# Nanobody mutations against a DprA winged helix domain-containing protein

The target is a DprA winged helix domain-containing protein from Luteitalea sp. TBR-22.

Target sequence: MAFRLLLSGGMNQRAHPSFNRPEALQRVVGEYLEMPGLSLSASQAARLWHLDARQCEQLLEVLVDRHFLHRTSRGLYVRPSQH

Starting nanobody, numbered sequentially like the target: EVQLVESGGGLVQAGDSLRLSCTASGRTSSIFYMAWFRQAPGKEREFVSVIDWSDGSTDYADSVRGRFSISADSAKNTVYLQMNSLKPEDTAVYYCAVITLEFLIKHAGRGLQFHWGQGTQVTVSS

The two are predicted to dock like this:
Amino acid sequence: MAFRLLLSGGMNQRAHPSFNRPEALQRVVGEYLEMPGLSLSASQAARLWHLDARQCEQLLEVLVDRHFLHRTSRGLYVRPSQH
Amino acid sequence: EVQLVESGGGLVQAGDSLRLSCTASGRTSSIFYMAWFRQAPGKEREFVSVIDWSDGSTDYADSVRGRFSISADSAKNTVYLQMNSLKPEDTAVYYCAVITLEFLIKHAGRGLQFHWGQGTQVTVSS
Repeated sequence: MAFRLLLSGGMNQRAHPSFNRPEALQRVVGEYLEMPGLSLSASQAARLWHLDARQCEQLLEVLVDRHFLHRTSRGLYVRPSQH
Repeated sequence: EVQLVESGGGLVQAGDSLRLSCTASGRTSSIFYMAWFRQAPGKEREFVSVIDWSDGSTDYADSVRGRFSISADSAKNTVYLQMNSLKPEDTAVYYCAVITLEFLIKHAGRGLQFHWGQGTQVTVSS
């Protein structure tokens, strides 16, 4: 995990699937905040954000565990409903 | 929000070991990462080590790899930095840092942001 690259402020071009958990976490959180109605399966998310499929699912499950996302019975990751 | 309390700094001789601790309190269920940074006089704050709170994976700056070890006691919401084979160039204020869900939400659209502790001084004399 190349945590130092994130702190230098470097910007990645579109690239092959790679995983940097802190950078990917920040990106995924930002995407769901920008598009509150976003609904994705783990495989759809991995394709959309060019992430490794297994690591993407782990990231999404961490966000479910922290109550940022909800996993529906059909396997879609969504933001919880707001009042 | 989360509060960080650091401890364990001090004055030691080159070759000695020292263990730093940092305990998080408050909304600790939202922690994603805890890390150590350091700042020597006249230098910018630099990364030392990080631990992923969810799976325990770790990373280190090249300058400390093999000498420093980060670990966590998640039941106590505490991270440790074991510093072995200390050198005078390790002299710095060491800062505990955390990434929380609240901080990610607050700073969405910016680069990665940490919530910082107050720091603990480590001085290594030759």

All structures and binding changes here are computed predictions, not laboratory measurements.

## L112I

Leu112, in the nanobody's CDR3, rests against target Phe3 and Pro22. With isoleucine there, predicted affinity falls. The model finds no reliable binding pose, which suggests that side-chain shape matters even when size and hydrophobicity are preserved.

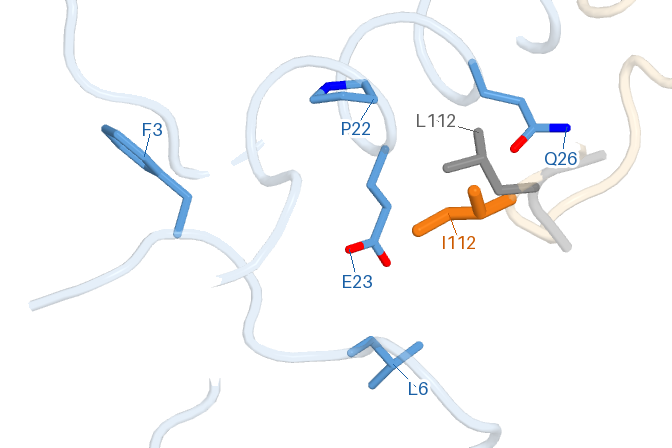
L112I near target Phe3, Pro22 and Gln26, with the old side chain gray, the new one orange and target residues blue. Throughout, dashed lines are the polar contacts of just the one model drawn; the description keeps to bonds found in a majority of the models.

## F32L

Phe32 in CDR1 contacts target Leu25, Val62, Leu63 and Arg66. The leucine mutant scores above the starting design and becomes the template, the best design so far, on which further mutations are made.

Leu32 keeps only Leu25 and Arg66, and the pose shifts. Nanobody Phe37 and Phe47 gain contacts with target Phe19 and His16, respectively, and nanobody Asp59 hydrogen-bonds to target Ser18, while CDR3's Leu101 leaves target Phe68. The smaller side chain may let the whole nanobody settle more favorably.

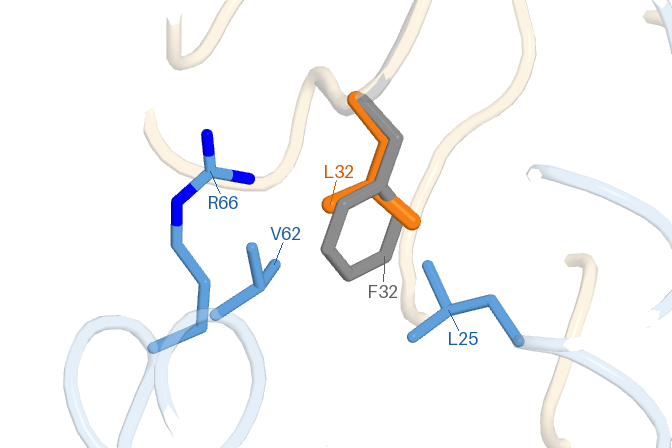
F32L near target Leu25, Val62 and Arg66, with the old binder laid onto the new pose.

## L112D

In this template, Leu112 lies against target Phe19, Pro22 and Glu23, and its backbone hydrogen-bonds to Gln26. Aspartate is expected to reduce affinity sharply. No dependable pose emerges, plausibly because a carboxylate replaces hydrophobic packing right beside the target's acidic Glu23.

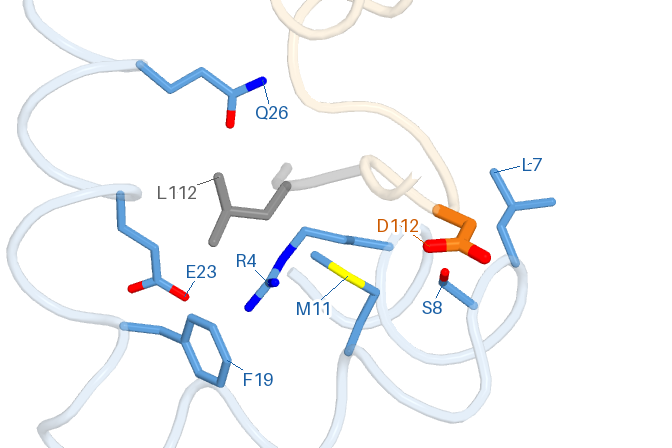
L112D near target Phe19, Glu23 and Gln26, with the mutant laid onto the earlier pose.

## L112W

Tryptophan replaces the same leucine against target Phe19, Pro22 and Glu23. This mutant scores far below the template, and its placement is uncertain. Taken with isoleucine and aspartate, it suggests a site fitted to leucine's shape, where extra hydrophobic bulk is no substitute.

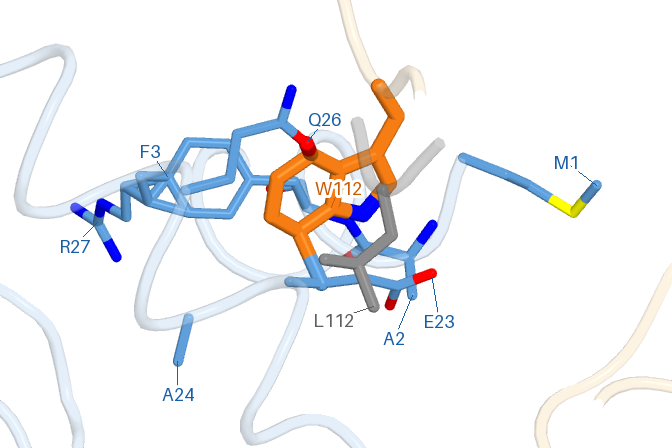
L112W near target Phe3, Glu23 and Gln26.

## I105G

Ile105 in CDR3 leans on target Phe68. Replacing it with glycine makes the nanobody much less likely to bind, by the model, which cannot settle on a pose. Glycine probably both removes the hydrophobic contact and loosens the loop.

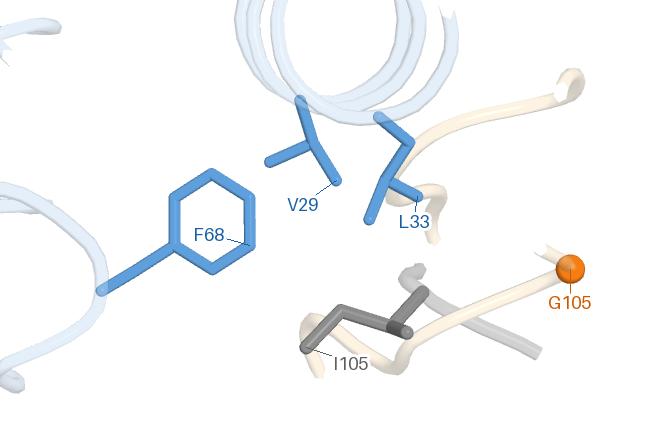
I105G near target Val29, Leu33 and Phe68, with the mutant laid onto the earlier pose.

## G111I

Gly111 in CDR3 forms a backbone hydrogen bond with target Gln26. Predicted affinity falls steeply with isoleucine, and no convincing complex forms. A branched side chain may crowd this close approach or prevent a backbone conformation that glycine allows.

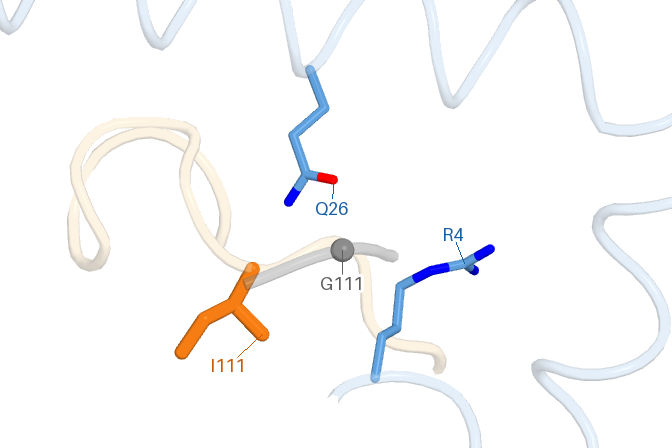
G111I near target Arg4 and Gln26, with the mutant laid onto the earlier pose.

## Y33R

Tyr33 in CDR1 sits against target Pro22. The arginine mutant scores far below the template and lacks a trustworthy pose. Aromatic rings pack well on proline, and a flexible cation near target Arg21 is probably a poor replacement.

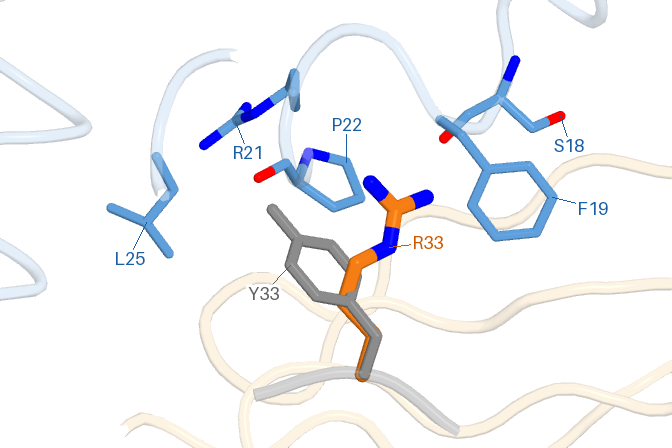
Y33R near target Phe19, Arg21 and Pro22, with the mutant laid onto the earlier pose.

## G111L

Leucine takes the place of Gly111, whose backbone bonds to target Gln26. The model rates binding as much less likely and offers no reliable pose. Leucine branches farther from the backbone than isoleucine does, so the difficulty seems to extend beyond branch position.

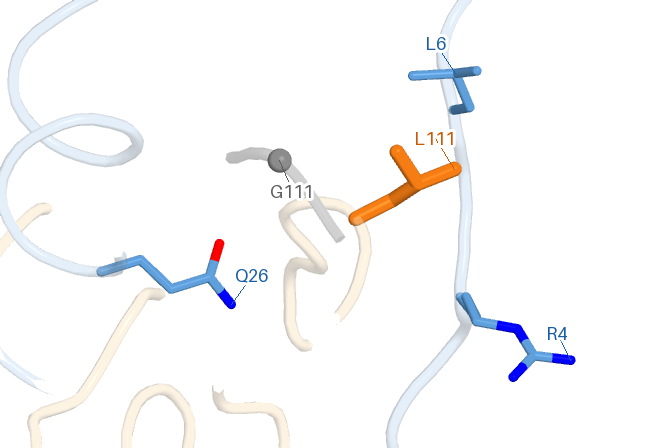
G111L near target Arg4, Leu6 and Gln26.

## Y33L

Nanobody Tyr33, the partner of target Pro22, becomes leucine. Predicted affinity falls.

The leucine contacts target Phe19 and Pro22 in a shifted pose. Nanobody Leu104 and Ile105 reach target Val29, and Leu104 gains a backbone hydrogen bond to Gln26. However, nanobody Leu32, Asp55 and Ile99 lose their respective links to target Arg66, Arg21 (a salt bridge) and Pro22. Tyrosine may help hold that wider arrangement together.

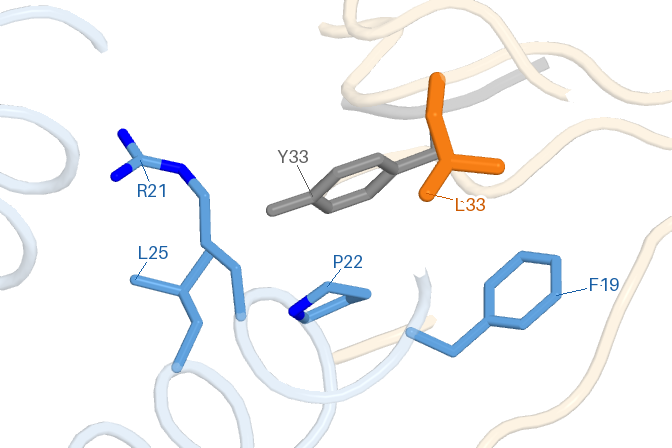
Y33L near target Phe19, Arg21, Pro22 and Leu25.

## F103L

Phe103 in CDR3 only grazes target Gln26. Leucine is expected to enhance affinity, and F32L/F103L becomes the template. The new side chain is just as marginal to the interface, so contacts do not explain the gain.

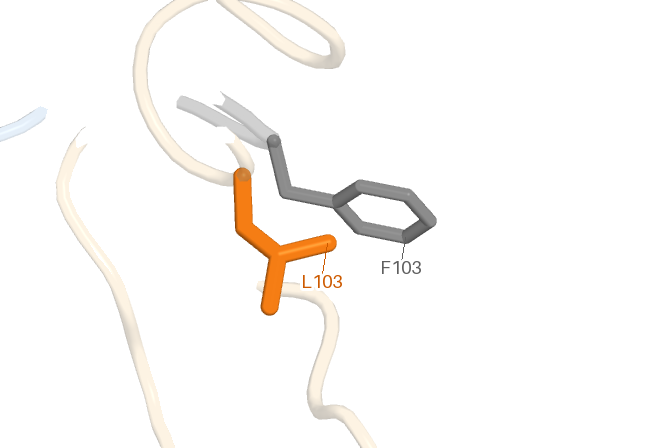
F103L, with no target residue close enough to draw.

## Y33F

This mutation removes just the hydroxyl from nanobody Tyr33, whose ring lies on target Pro22. The mutant scores below the template, although phenylalanine touches target Arg21, Pro22 and Leu25. Contacts give no clear reason, but the three substitutions here suggest that both ring and hydroxyl matter.

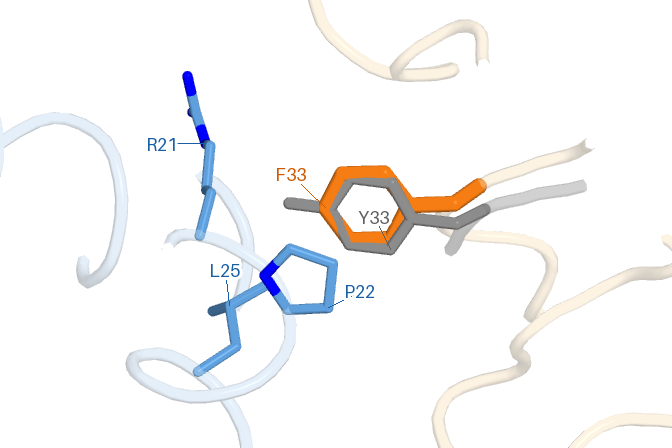
Y33F near target Arg21, Pro22 and Leu25.

## I31V

Ile31 in CDR1 hydrogen-bonds through its backbone to target Arg66. Valine leaves predicted affinity essentially unchanged, and the template keeps isoleucine. The bond survives a shift in pose, as might be expected of a main-chain interaction.

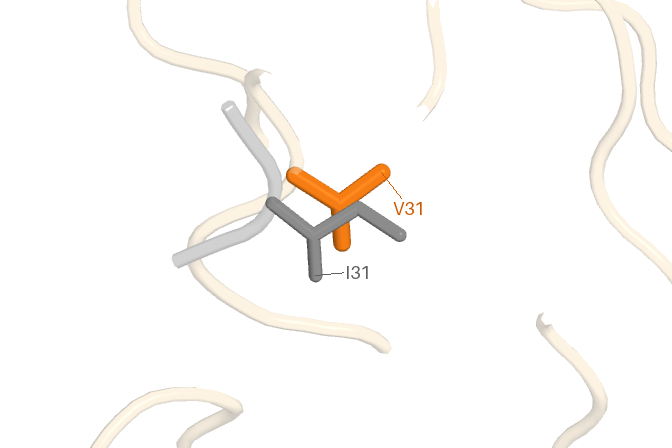
I31V, with no target residue close enough to draw.

## G111F

In the current template, Gly111 makes only glancing contact with target Gln26. Phenylalanine is expected to reduce affinity greatly. The pose moves, with the ring on target Leu6 and the backbone bonded to Gln26. These contacts do not account for the loss, but all three substitutions fit a loop with little tolerance for bulk here.

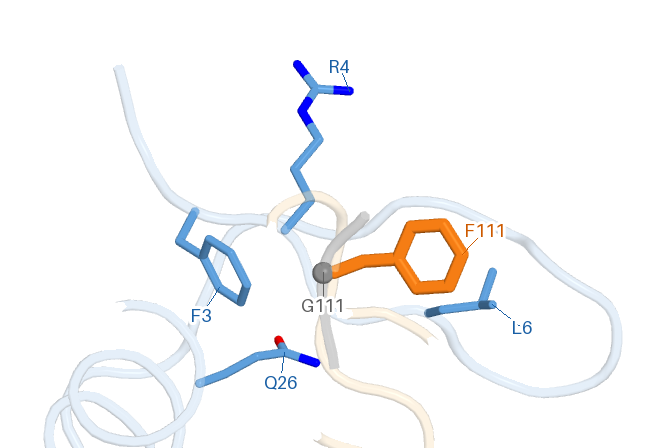
G111F near target Phe3, Arg4, Leu6 and Gln26.

## F114Y

Phe114 in CDR3 contacts target Phe19. With tyrosine, predicted affinity rises, making F32L/F103L/F114Y the template.

Tyr114 itself has no stable target contact. The pose shifts so that nanobody Ser57 and Asp59 lie against target Phe19, and nanobody Tyr33 hydrogen-bonds to the backbone of target Asn20. The benefit therefore appears indirect, with the more polar ring perhaps favoring a pose that hands Phe19 to CDR2.

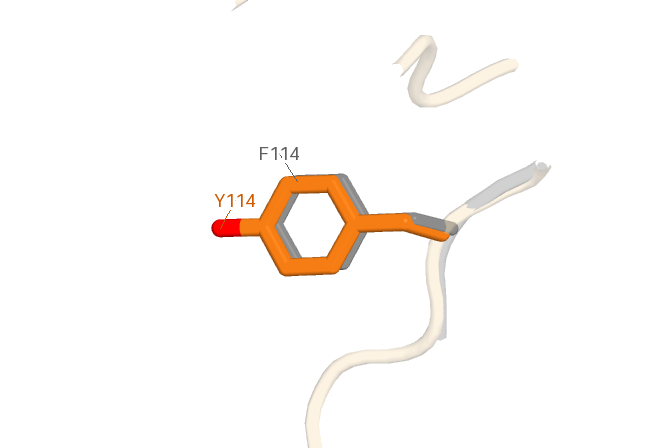
F114Y with the old binder laid onto the new pose and no target residue close enough to draw.

## S29D

Ser29 in CDR1 just brushes target Arg66. The aspartate mutant is less likely to bind, by the model. It too only brushes the arginine and forms no salt bridge, leaving the decline unexplained by contacts.

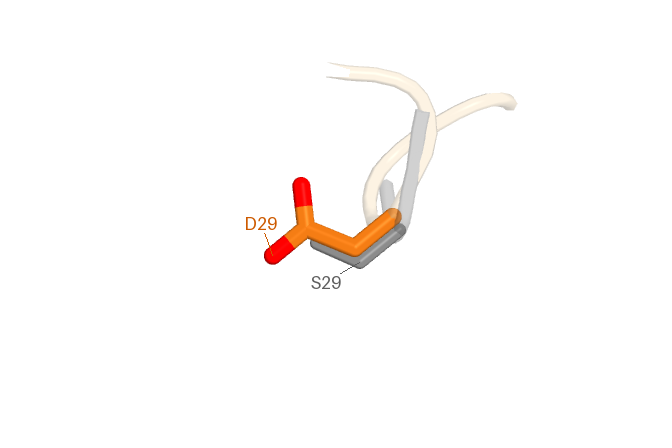
S29D, with no target residue close enough to draw.

## D52W

Asp52 in CDR2 sits against target Phe19. Tryptophan scores far below the template, and the model cannot place the nanobody with confidence. Although an indole could in principle stack on phenylalanine, there is probably too little room.

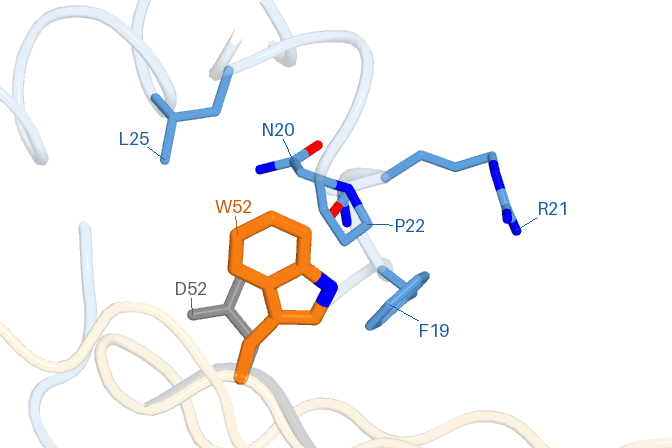
D52W near target Phe19, Asn20 and Arg21, with the mutant laid onto the earlier pose.

## A108E

Ala108 in CDR3 lightly touches target Gln26, Gly30 and Leu33. Glutamate is expected to reduce affinity.

It only skims target Gly30 and Leu33. The backbone hydrogen bond to target Gln26 passes from nanobody His107 to Gly109, while nanobody Leu32 loses target Arg66 and Leu104 loses target Leu25. A long, charged side chain facing nonpolar helix surface may unsettle the nearby packing.

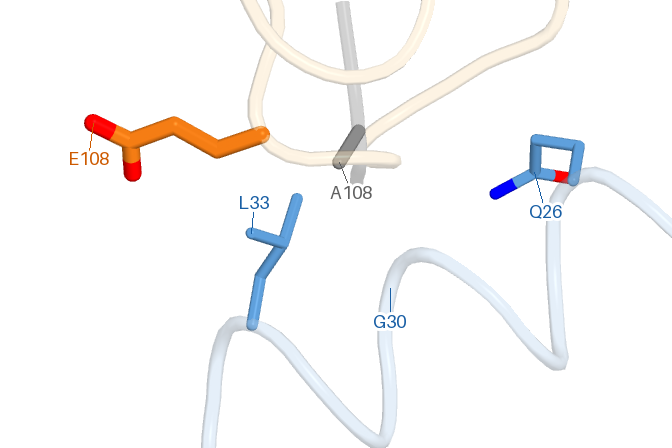
A108E near target Gln26, Gly30 and Leu33.

## T58M

Thr58 in CDR2 makes scant contact with target Phe19. Methionine scores level with the template and is not carried forward. Its contact is equally faint, suggesting that this position contributes little.

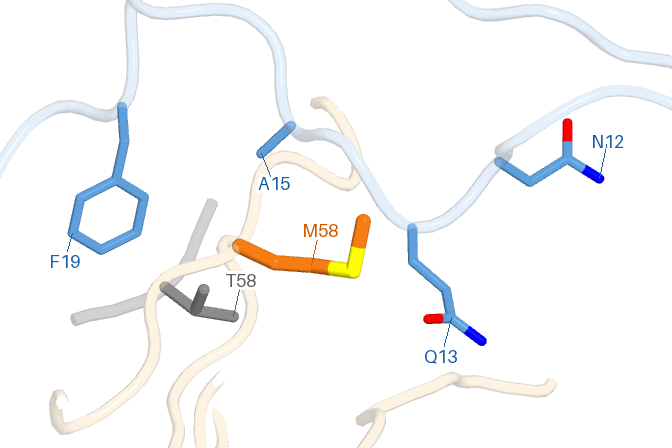
T58M near target Asn12, Gln13, Ala15 and Phe19.

## I105R

Nanobody Ile105 now nestles against target Leu33 and Phe68. Predicted affinity falls sharply with arginine, and no credible pose remains. Together with the glycine mutant, this suggests that the patch needs a hydrophobic side chain.

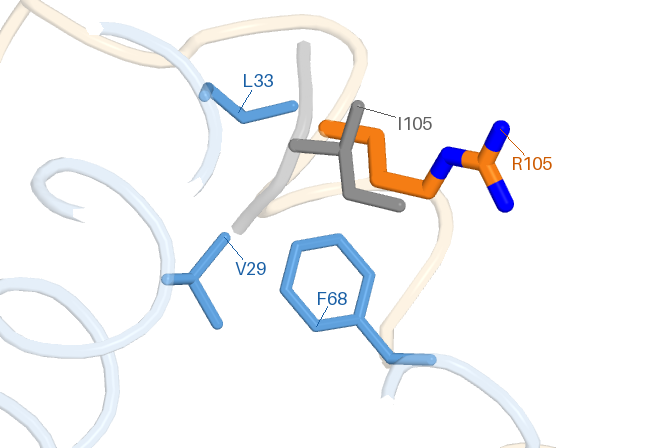
I105R near target Val29, Leu33 and Phe68, with the mutant laid onto the earlier pose.

## The resulting design

The best design is F32L/F103L/F114Y, which has a confidently modelled interface and a predicted affinity far above that of the starting nanobody.

Final sequence: EVQLVESGGGLVQAGDSLRLSCTASGRTSSILYMAWFRQAPGKEREFVSVIDWSDGSTDYADSVRGRFSISADSAKNTVYLQMNSLKPEDTAVYYCAVITLELLIKHAGRGLQYHWGQGTQVTVSS

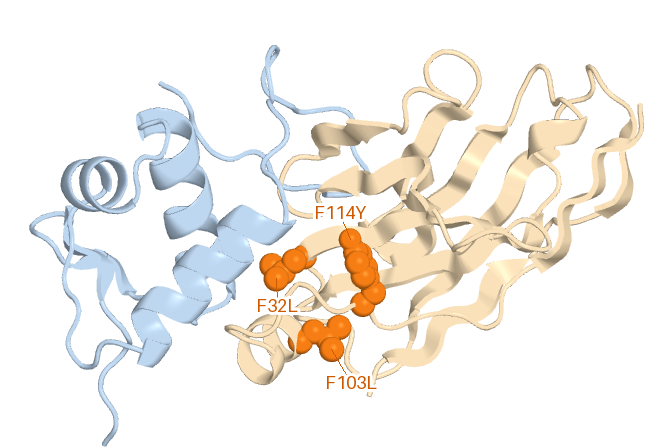
The final complex, with the target pale blue, the nanobody pale orange and the side chains changed by F32L/F103L/F114Y as orange spheres.

## What the predictions favor

The predictions favor hydrophobic CDR3 side chains along the target's helical surface. Nanobody Leu112 covers target Pro22, Glu23 and Gln26, and Ile105 covers target Leu33 and Phe68; neither tolerates the replacements tried. The unmutated Ile99, Leu101 and Leu104 add packing on target Pro22, Phe68 and the Leu25/Gln26/Val29 patch, respectively. The backbones of nanobody His107, Gly111 and Leu112 hydrogen-bond to target Gln26, and position 111 is best left as glycine.

In CDR1, the model prefers leucine to phenylalanine at 32, against target Leu25 and Arg66, and tyrosine at 33, which contacts target Phe19, Pro22 and the Asn20 backbone. Position 31 binds target Arg66 through its main chain and accepts isoleucine or valine. In CDR2, compact Val50, Asp52, Ser57 and Asp59 surround target Phe19, with Ser57 also bonding to the backbone of target Ser18 and Asp59 pairing with target Arg21. Leu103 and Tyr114 are favored despite little or no direct contact.

The predictions argue against bulk at nanobody positions 52, 111 and 112, against a missing side chain at 105, and against the charges tried at 29, 33, 105, 108 and 112. Even conservative swaps at 33 and 112 lower predicted affinity.